Biochemist: The target is the ribosomal silencing factor RsfS from Gammaproteobacteria: MMINEVKDKLMEALDEVKAINPVAFDVEGLVSYADWVVIASATSNPHLKAMVRKSEEAMLKAGIKPIGIEGNNGSSEWILIDFGDIVLHLFTEEKRDFYNLEKLFVRAD

The starting minibinder is: QNVVYILLELISNIYERQDPEYAKKATRKINELIEENGLSEPMKMAIFIVLQVVKLRLIAAGKITEEDFQ

Here is the predicted structure of the unmutated complex.
Amino acid sequence: MMINEVKDKLMEALDEVKAINPVAFDVEGLVSYADWVVIASATSNPHLKAMVRKSEEAMLKAGIKPIGIEGNNGSSEWILIDFGDIVLHLFTEEKRDFYNLEKLFVRAD
Amino acid sequence: QNVVYILLELISNIYERQDPEYAKKATRKINELIEENGLSEPMKMAIFIVLQVVKLRLIAAGKITEEDFQ
Repeated sequence: MMINEVKDKLMEALDEVKAINPVAFDVEGLVSYADWVVIASATSNPHLKAMVRKSEEAMLKAGIKPIGIEGNNGSSEWILIDFGDIVLHLFTEEKRDFYNLEKLFVRAD
Repeated sequence: QNVVYILLELISNIYERQDPEYAKKATRKINELIEENGLSEPMKMAIFIVLQVVKLRLIAAGKITEEDFQ
């Protein structure tokens, strides 16, 4: 399966679990460690956890296991799931707005 | 803009080289560029989020330790 098709399957999974505003950034040529960065928001901590489970399930069906999973302690306001060529960042809405990580991946002009 | 591309390139080089001494030097340079260019706190944290991806991947592979990034 081509990586763009895998990225699309991840986006479908996020939509199925009702992720808020999932967006995929083509980062090939910006960074060397991945092809896609996917960012999505959750409405609550339980929703964040459901998004993690759904994402892992969908990627496993594509034959992809996470290299690592990282989250902030206490409130789980940001979770990083490293799938290799695809990197997934899940945030609560407030923390997504604050970090504005997406701004790093907007190409000039 | 230009400094963001330089920072992303430094982070990519940390990943590509997989060398503890380079990681130390590049991390210092990242911090210097952030300070010299007056990047906002949200932007600084966004850069560190990106760096965290590379850090965790290389630590998991046994190539680099936590100390090599500070």

Structural biologist: Every structure and binding outcome here is a computed prediction, not a measurement.

Biochemist: If we swap in Met43→Glu, does the binder hold the target any differently?

Structural biologist: Yes, it is predicted to hold on better, and this becomes the running best. Met43, on the binder's third helix, lies against target Lys103 and Leu104, while glutamate finds no lasting partner. An acid may suit the nearby lysine, but the contacts here don't explain the gain.

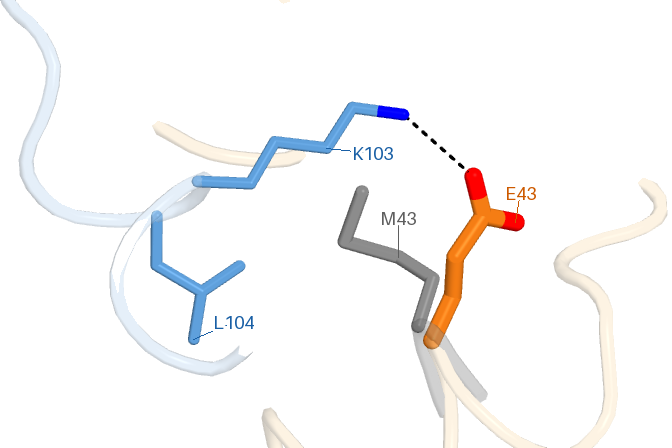
Met43→Glu near target Lys103 and Leu104, with the old side chain gray, the new one orange and target residues blue. Throughout, dashed lines are the polar contacts of just the one model drawn; the text counts only contacts that most of the models share.

Biochemist: Would Leu8→Lys + Glu16→Thr tighten or loosen the grip?

Structural biologist: Loosen it greatly, in the model. On the first helix, Leu8 rests against target Val31, whereas lysine turns to Leu104 and hydrogen-bonds to its backbone. Glu16 hydrogen-bonds to target Ser32, which threonine only grazes. Binder Val4 and Tyr5 also lose hydrophobic contacts. Loosening this helix from the target's Leu30–Tyr33 loop probably costs more than the new bond repays.

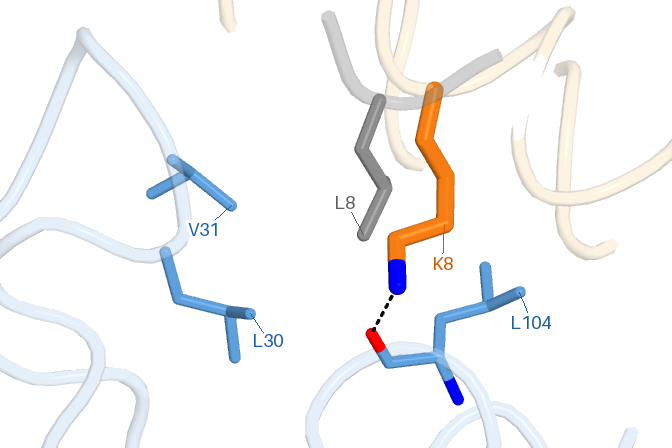
Leu8→Lys with target Leu30, Val31 and Leu104.

Biochemist: Evaluate Ala46→Lys + Ile49→Gln: better binder, worse, or equivalent?

Structural biologist: A far worse predicted binder, with no reliable placement on the target. Both positions are on the third helix, where Ala46 meets target Leu101 and Leu104, and Ile49 sits among Trp78, Phe91, Tyr99 and Leu101. This oily surface presumably rejects charged or polar groups, though I can't divide the blame.

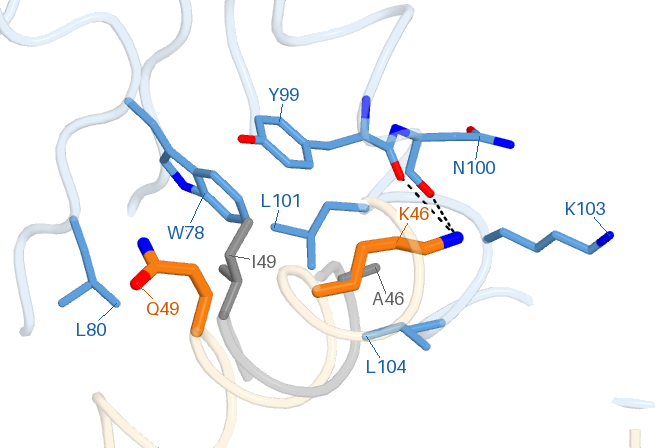
Ala46→Lys + Ile49→Gln with target Trp78, Tyr99, Leu101 and Leu104.

Biochemist: Would Tyr5→Arg disrupt binding?

Structural biologist: No, predicted binding looks about the same, so the running best keeps tyrosine. Tyr5 touches target Leu30 and Ala108 and hydrogen-bonds to the Ala108 backbone. Arginine retains only Leu30, suggesting that the link to the target's tail is dispensable.

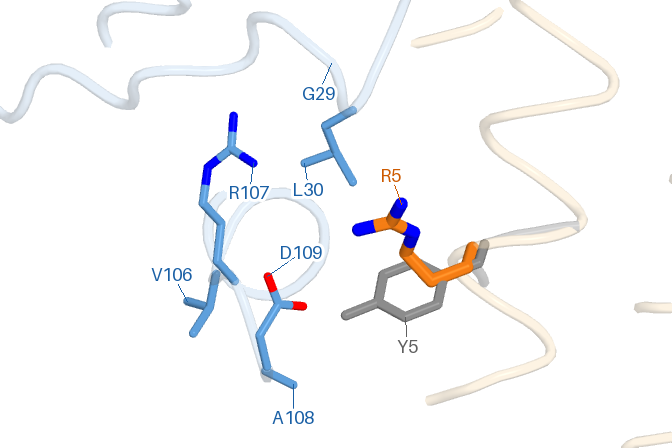
Tyr5→Arg with target Leu30, Arg107 and Ala108.

Biochemist: Is Arg28→Lys harmful or helpful?

Structural biologist: Neither, by the prediction, and it isn't kept. The position is on the binder's second helix, where neither side chain engages the target, and the positive charge is preserved.

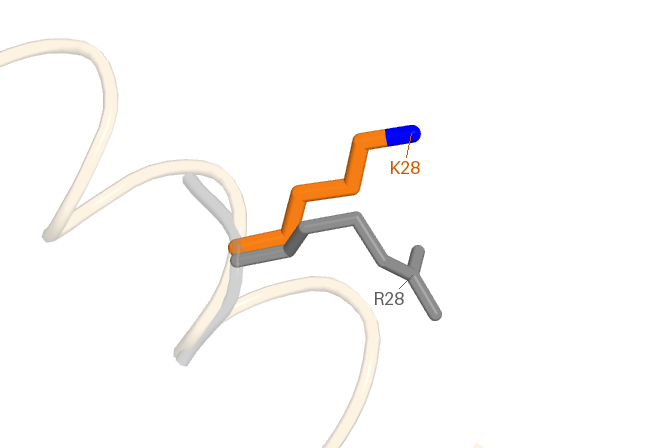
Arg28→Lys, with no target residue close enough to draw.

Biochemist: With Ile49→Thr, does the hold change?

Structural biologist: Yes, the modelled hold is much weaker. Threonine still reaches target Trp78 and Leu101 but misses Phe91 and Tyr99, and binder Val4 comes off target Leu104. Threonine branches like isoleucine but is shorter and carries a hydroxyl, so it likely fills this hydrophobic pocket poorly.

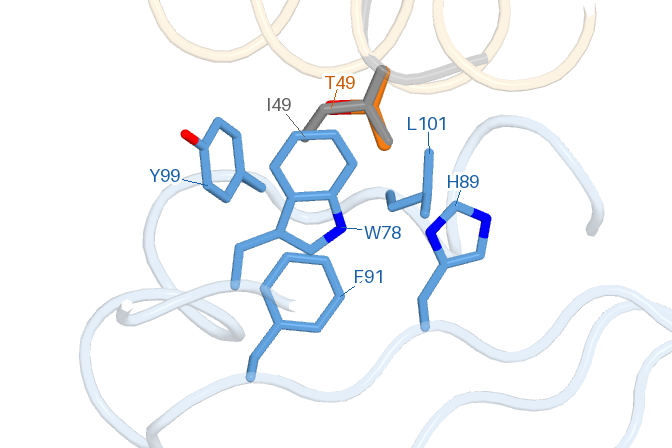
Ile49→Thr with target Trp78, Phe91, Tyr99 and Leu101.

Biochemist: Would Ile11→Val + Ile49→Leu + Val53→Ile + Leu56→Phe tighten the grip or loosen it?

Structural biologist: It is expected to loosen sharply. Leu49 keeps only target Trp78 from the pocket, and Phe56 meets Gly68 where leucine meets Glu70. Position 11 still just brushes target Tyr33, and Ile53 retains valine's partners, Tyr33, Leu80 and Val87. Binder Gln52 leaves Trp78, while Tyr5 gains a hydrogen bond to the target's Val106 backbone. Every replacement is hydrophobic, so shape seems to matter too, though no single mutation is isolated.

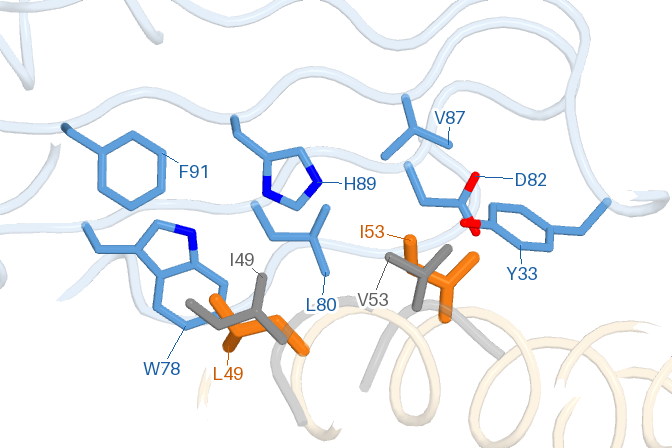
Val53→Ile and Ile49→Leu with target Tyr33, Trp78, Leu80, Val87 and Phe91.

Biochemist: Is Val53→Phe a better binder, a worse one, or equivalent?

Structural biologist: Much worse, as computed. The ring keeps target Tyr33, Leu80 and Val87 and adds Asp82, and binder Leu8 picks up Leu104. But along the third helix, Pro42, Gln52 and Arg57 lose their packing against target Phe98, Trp78 and Gly84, respectively. I infer that the space suits valine and extra bulk unseats the helix.

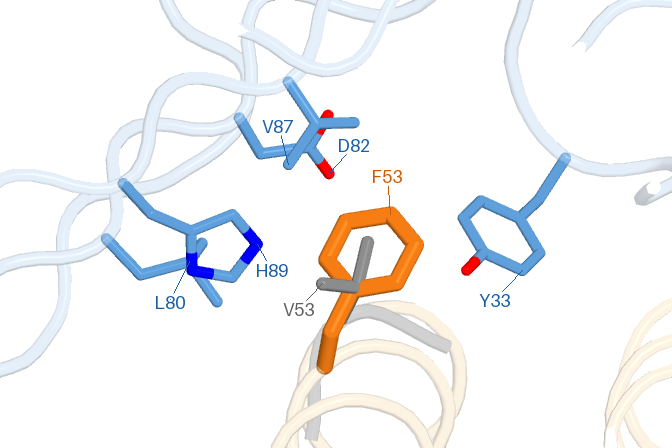
Val53→Phe with target Tyr33, Leu80, Asp82 and Val87.

Biochemist: Would Tyr5→Phe + Leu8→Ile + Glu43→Gln + Ala46→Met disrupt binding?

Structural biologist: Yes, the predicted disruption is severe. Met46 extends beyond alanine's partners to target Asn100 and Lys103, and binder Met45 and Phe48 gain Trp78. Gln43, like the glutamate, has no regular partner. Meanwhile, Phe5 loses the target, Ile8 trades target Val31 for Leu104, and binder Ser12 and Glu16 each lose a hydrogen bond to Ser32. The gains on the third helix apparently can't offset the first helix slipping from the loop.

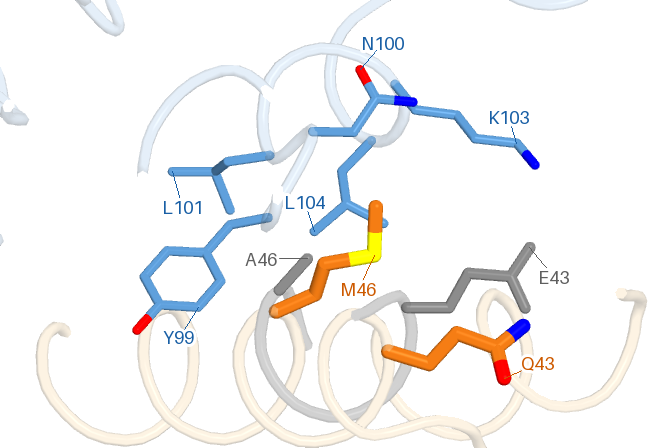
Ala46→Met and Glu43→Gln with target Asn100, Leu101, Lys103 and Leu104.

Biochemist: Is Val4→Ile + Asn31→Arg + Lys44→Ala + Ala60→Lys harmful or helpful?

Structural biologist: Helpful, according to the model, and all four enter the running best. Ile4 keeps valine's contact with target Leu104, using a slightly larger hydrophobic group. Lys60 reaches the backbone of target Ile67 with a hydrogen bond, where alanine offers nothing. Binder positions 31 and 44 stay clear of the target before and after. The new bond may contribute, but the gain belongs to the set.

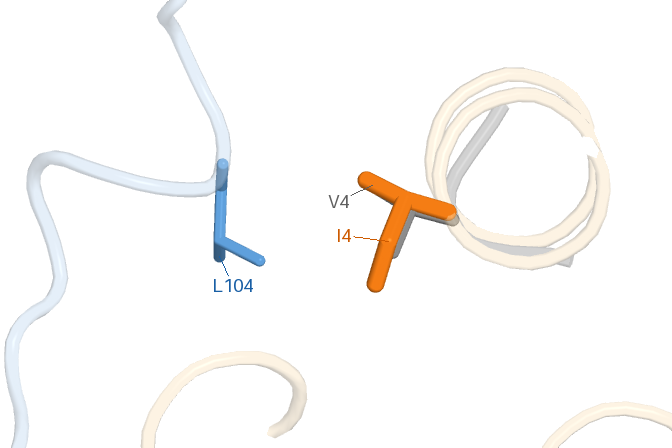
Val4→Ile with target Leu104.

Biochemist: If we put in Ser12→Ala + Val53→Ile, does the binder hold on differently?

Structural biologist: Yes, it loses much of its predicted hold. Ala12 keeps its own backbone's bond to target Ser32 but lacks the hydroxyl that bonds to Ser32's backbone. Binder Tyr5 and Leu8 also come away from the target's Leu30–Val31 stretch. Ile53 has the same partners as valine. The missing hydroxyl could release the first helix, but extra bulk at 53 is also a suspect.

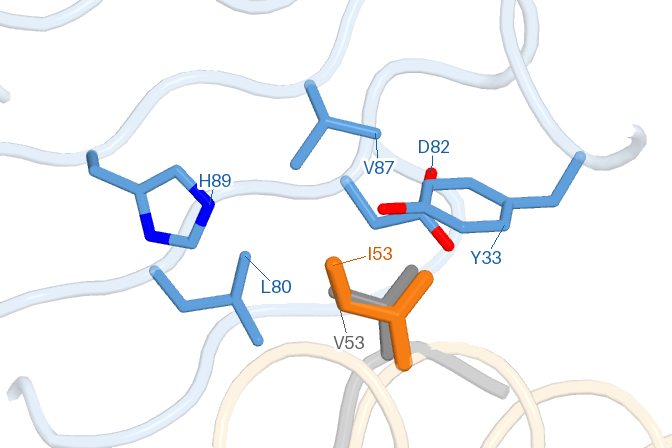
Val53→Ile with target Tyr33, Leu80 and Val87.

Biochemist: Does Gln52→Arg + Arg57→Val tighten or loosen the grip?

Structural biologist: The computed grip is far looser. Arg52 keeps glutamine's contact with target Trp78 and adds a salt bridge to Glu70. However, Arg57 forms a salt bridge with target Asp82 and hydrogen-bonds to the backbones of Tyr33 and Gly84, while valine merely skims Asp82. Binder Lys60 also loses its bond to Ile67. The new ion pair seems a poor substitute for that network.

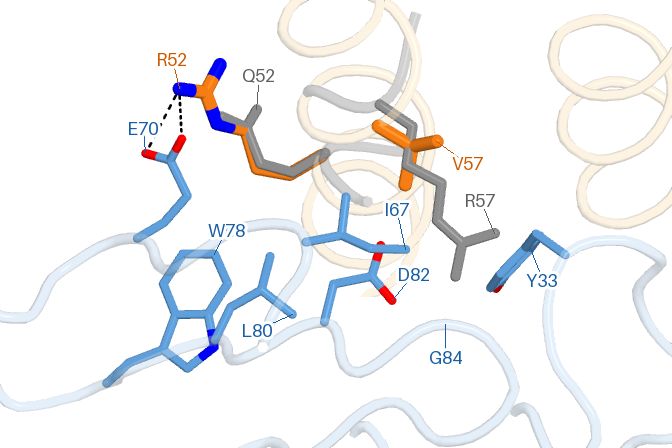
Arg57→Val and Gln52→Arg with target Tyr33, Glu70, Trp78, Asp82 and Gly84.

Biochemist: How does Ile49→Tyr + Val50→Met compare: better, worse, or equivalent?

Structural biologist: Far worse, by the prediction. Tyr49 keeps target Trp78 and Tyr99 but loses Phe91 and Leu101. Met50 adds target Leu101 and Leu104 to valine's Tyr33 and Phe105. Elsewhere some contacts form and others go, including a salt bridge that binder Glu43 makes with target Lys103 in the running best. Enlarging both neighbours may overcrowd the hydrophobic centre.

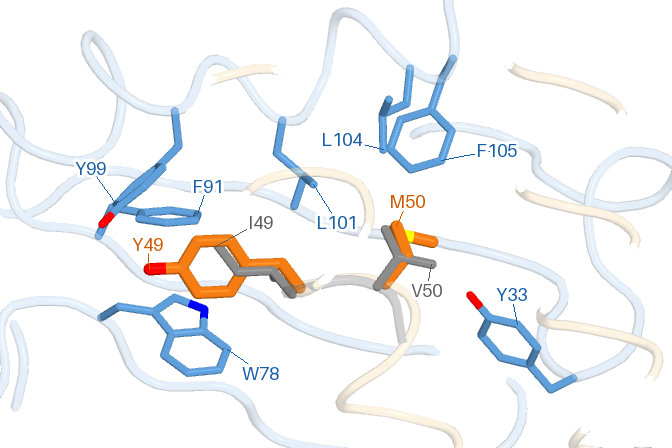
Ile49→Tyr + Val50→Met with target Tyr33, Trp78, Phe91, Tyr99, Leu101 and Phe105.

Biochemist: Would Ile4→His + Leu8→Tyr + Tyr15→Leu + Val54→Met disrupt binding?

Structural biologist: Yes, badly, in the prediction, and the binder shifts on the target. Beforehand, Ile4 touches target Leu104, Leu8 touches Leu30 and Val31, Tyr15 touches Ser32 and Tyr33, and Val54 touches Tyr33. None of the replacements stays in contact, and binder Met45 takes up Trp78, Leu101 and Leu104. The original shapes probably help seat the binder against the loop, though the movement obscures their separate roles.

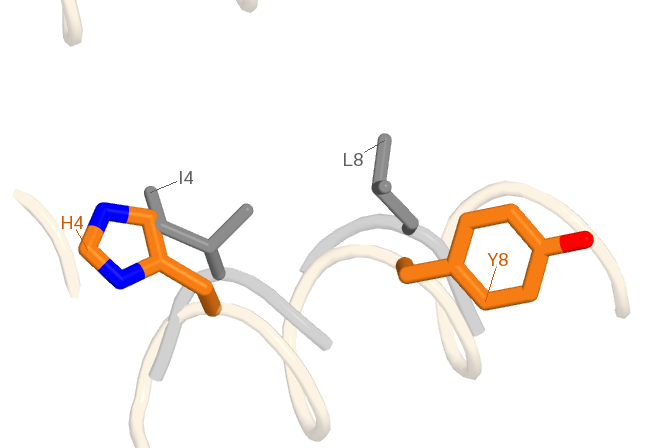
Leu8→Tyr and Ile4→His, with the old binder laid onto the new pose and no target residue close enough to draw.

Biochemist: Is Glu16→Asp + Val50→Ala harmful or helpful?

Structural biologist: Helpful, the model suggests, and both are carried forward. The shorter Asp16 preserves the hydrogen bond to target Ser32. Ala50 gives up valine's packing with target Tyr33 and Phe105, only brushing that area. Binder Ile11 gains Tyr33 and Gln52 gains Leu80, while Tyr15 loses Ser32 and Ile49 loses Phe91. A smaller residue at 50 may let the helices settle, but neither mutation appears alone.

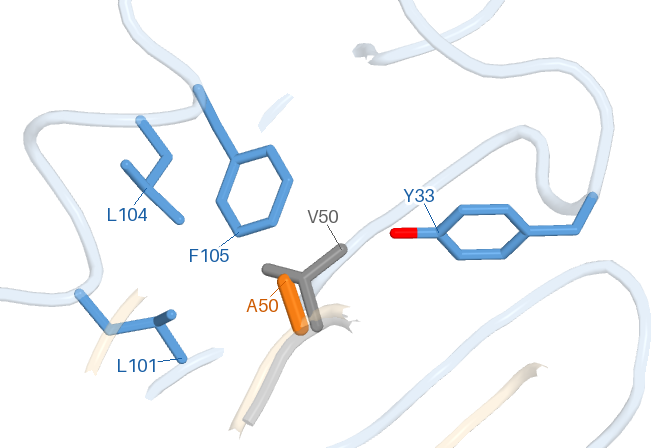
Val50→Ala with target Tyr33, Leu101, Leu104 and Phe105.

Biochemist: With Arg57→Pro, does the binder hold on any differently?

Structural biologist: Yes, its predicted hold falls steeply, so arginine stays. Proline makes none of arginine's contacts with target Tyr33, Asp82 and Gly84, and may also distort the helix. Together with the step containing Val57, this suggests the site needs a long, positively charged hydrogen-bond donor.

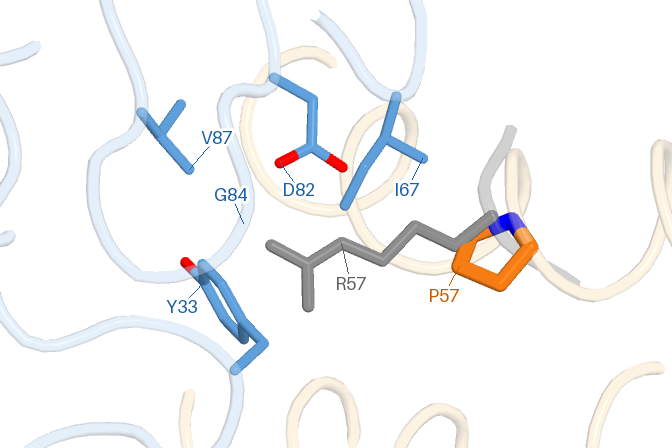
Arg57→Pro with target Tyr33, Asp82 and Gly84.

Biochemist: Which design is best overall?

Structural biologist: The one carrying Val4→Ile + Glu16→Asp + Asn31→Arg + Met43→Glu + Lys44→Ala + Val50→Ala + Ala60→Lys. It is predicted to bind far better than the start, with a confidently modelled interface.

Its sequence is: QNVIYILLELISNIYDRQDPEYAKKATRKIRELIEENGLSEPEAMAIFIALQVVKLRLIKAGKITEEDFQ

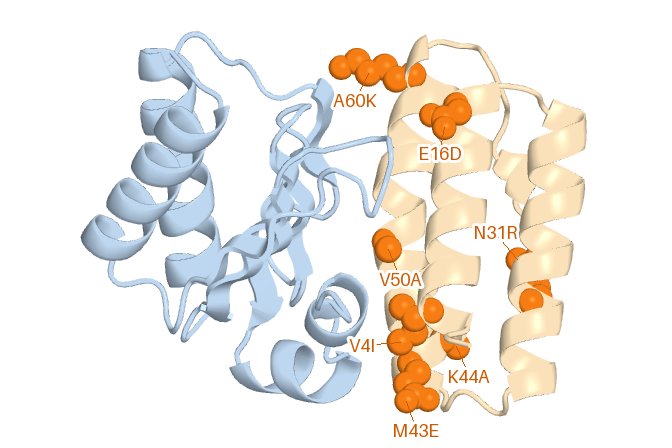
The final complex, with the target pale blue, the binder pale orange and side chains that differ from the start as orange spheres.

Biochemist: So what does this target want from a binder?

Structural biologist: The predictions favor a third helix with closely fitted hydrophobic residues: Ile49 against target Trp78, Tyr99 and Leu101, Val53 against Tyr33, Leu80 and Val87, and small alanines at 46 and 50. Around these, they favor Arg57 for target Asp82 and the neighbouring backbone, Glu43 near Lys103 and, less certainly, Lys60 reaching Ile67.

On the first helix, they favor aliphatic residues at 4 and 8 for target Leu104, Leu30 and Val31, and Tyr15 against Tyr33. Ser12 and an acid at 16 supply hydrogen bonds to target Ser32. Binder positions 5 and 28 tolerate at least some change.

They argue against polar or differently shaped residues at 49, extra bulk at 53, replacing Arg57, and pulling the first helix off the target's loop. Larger residues at 46 and 50 also look risky, though those appear only alongside other mutations. In these models, a new contact seldom pays when it displaces established ones.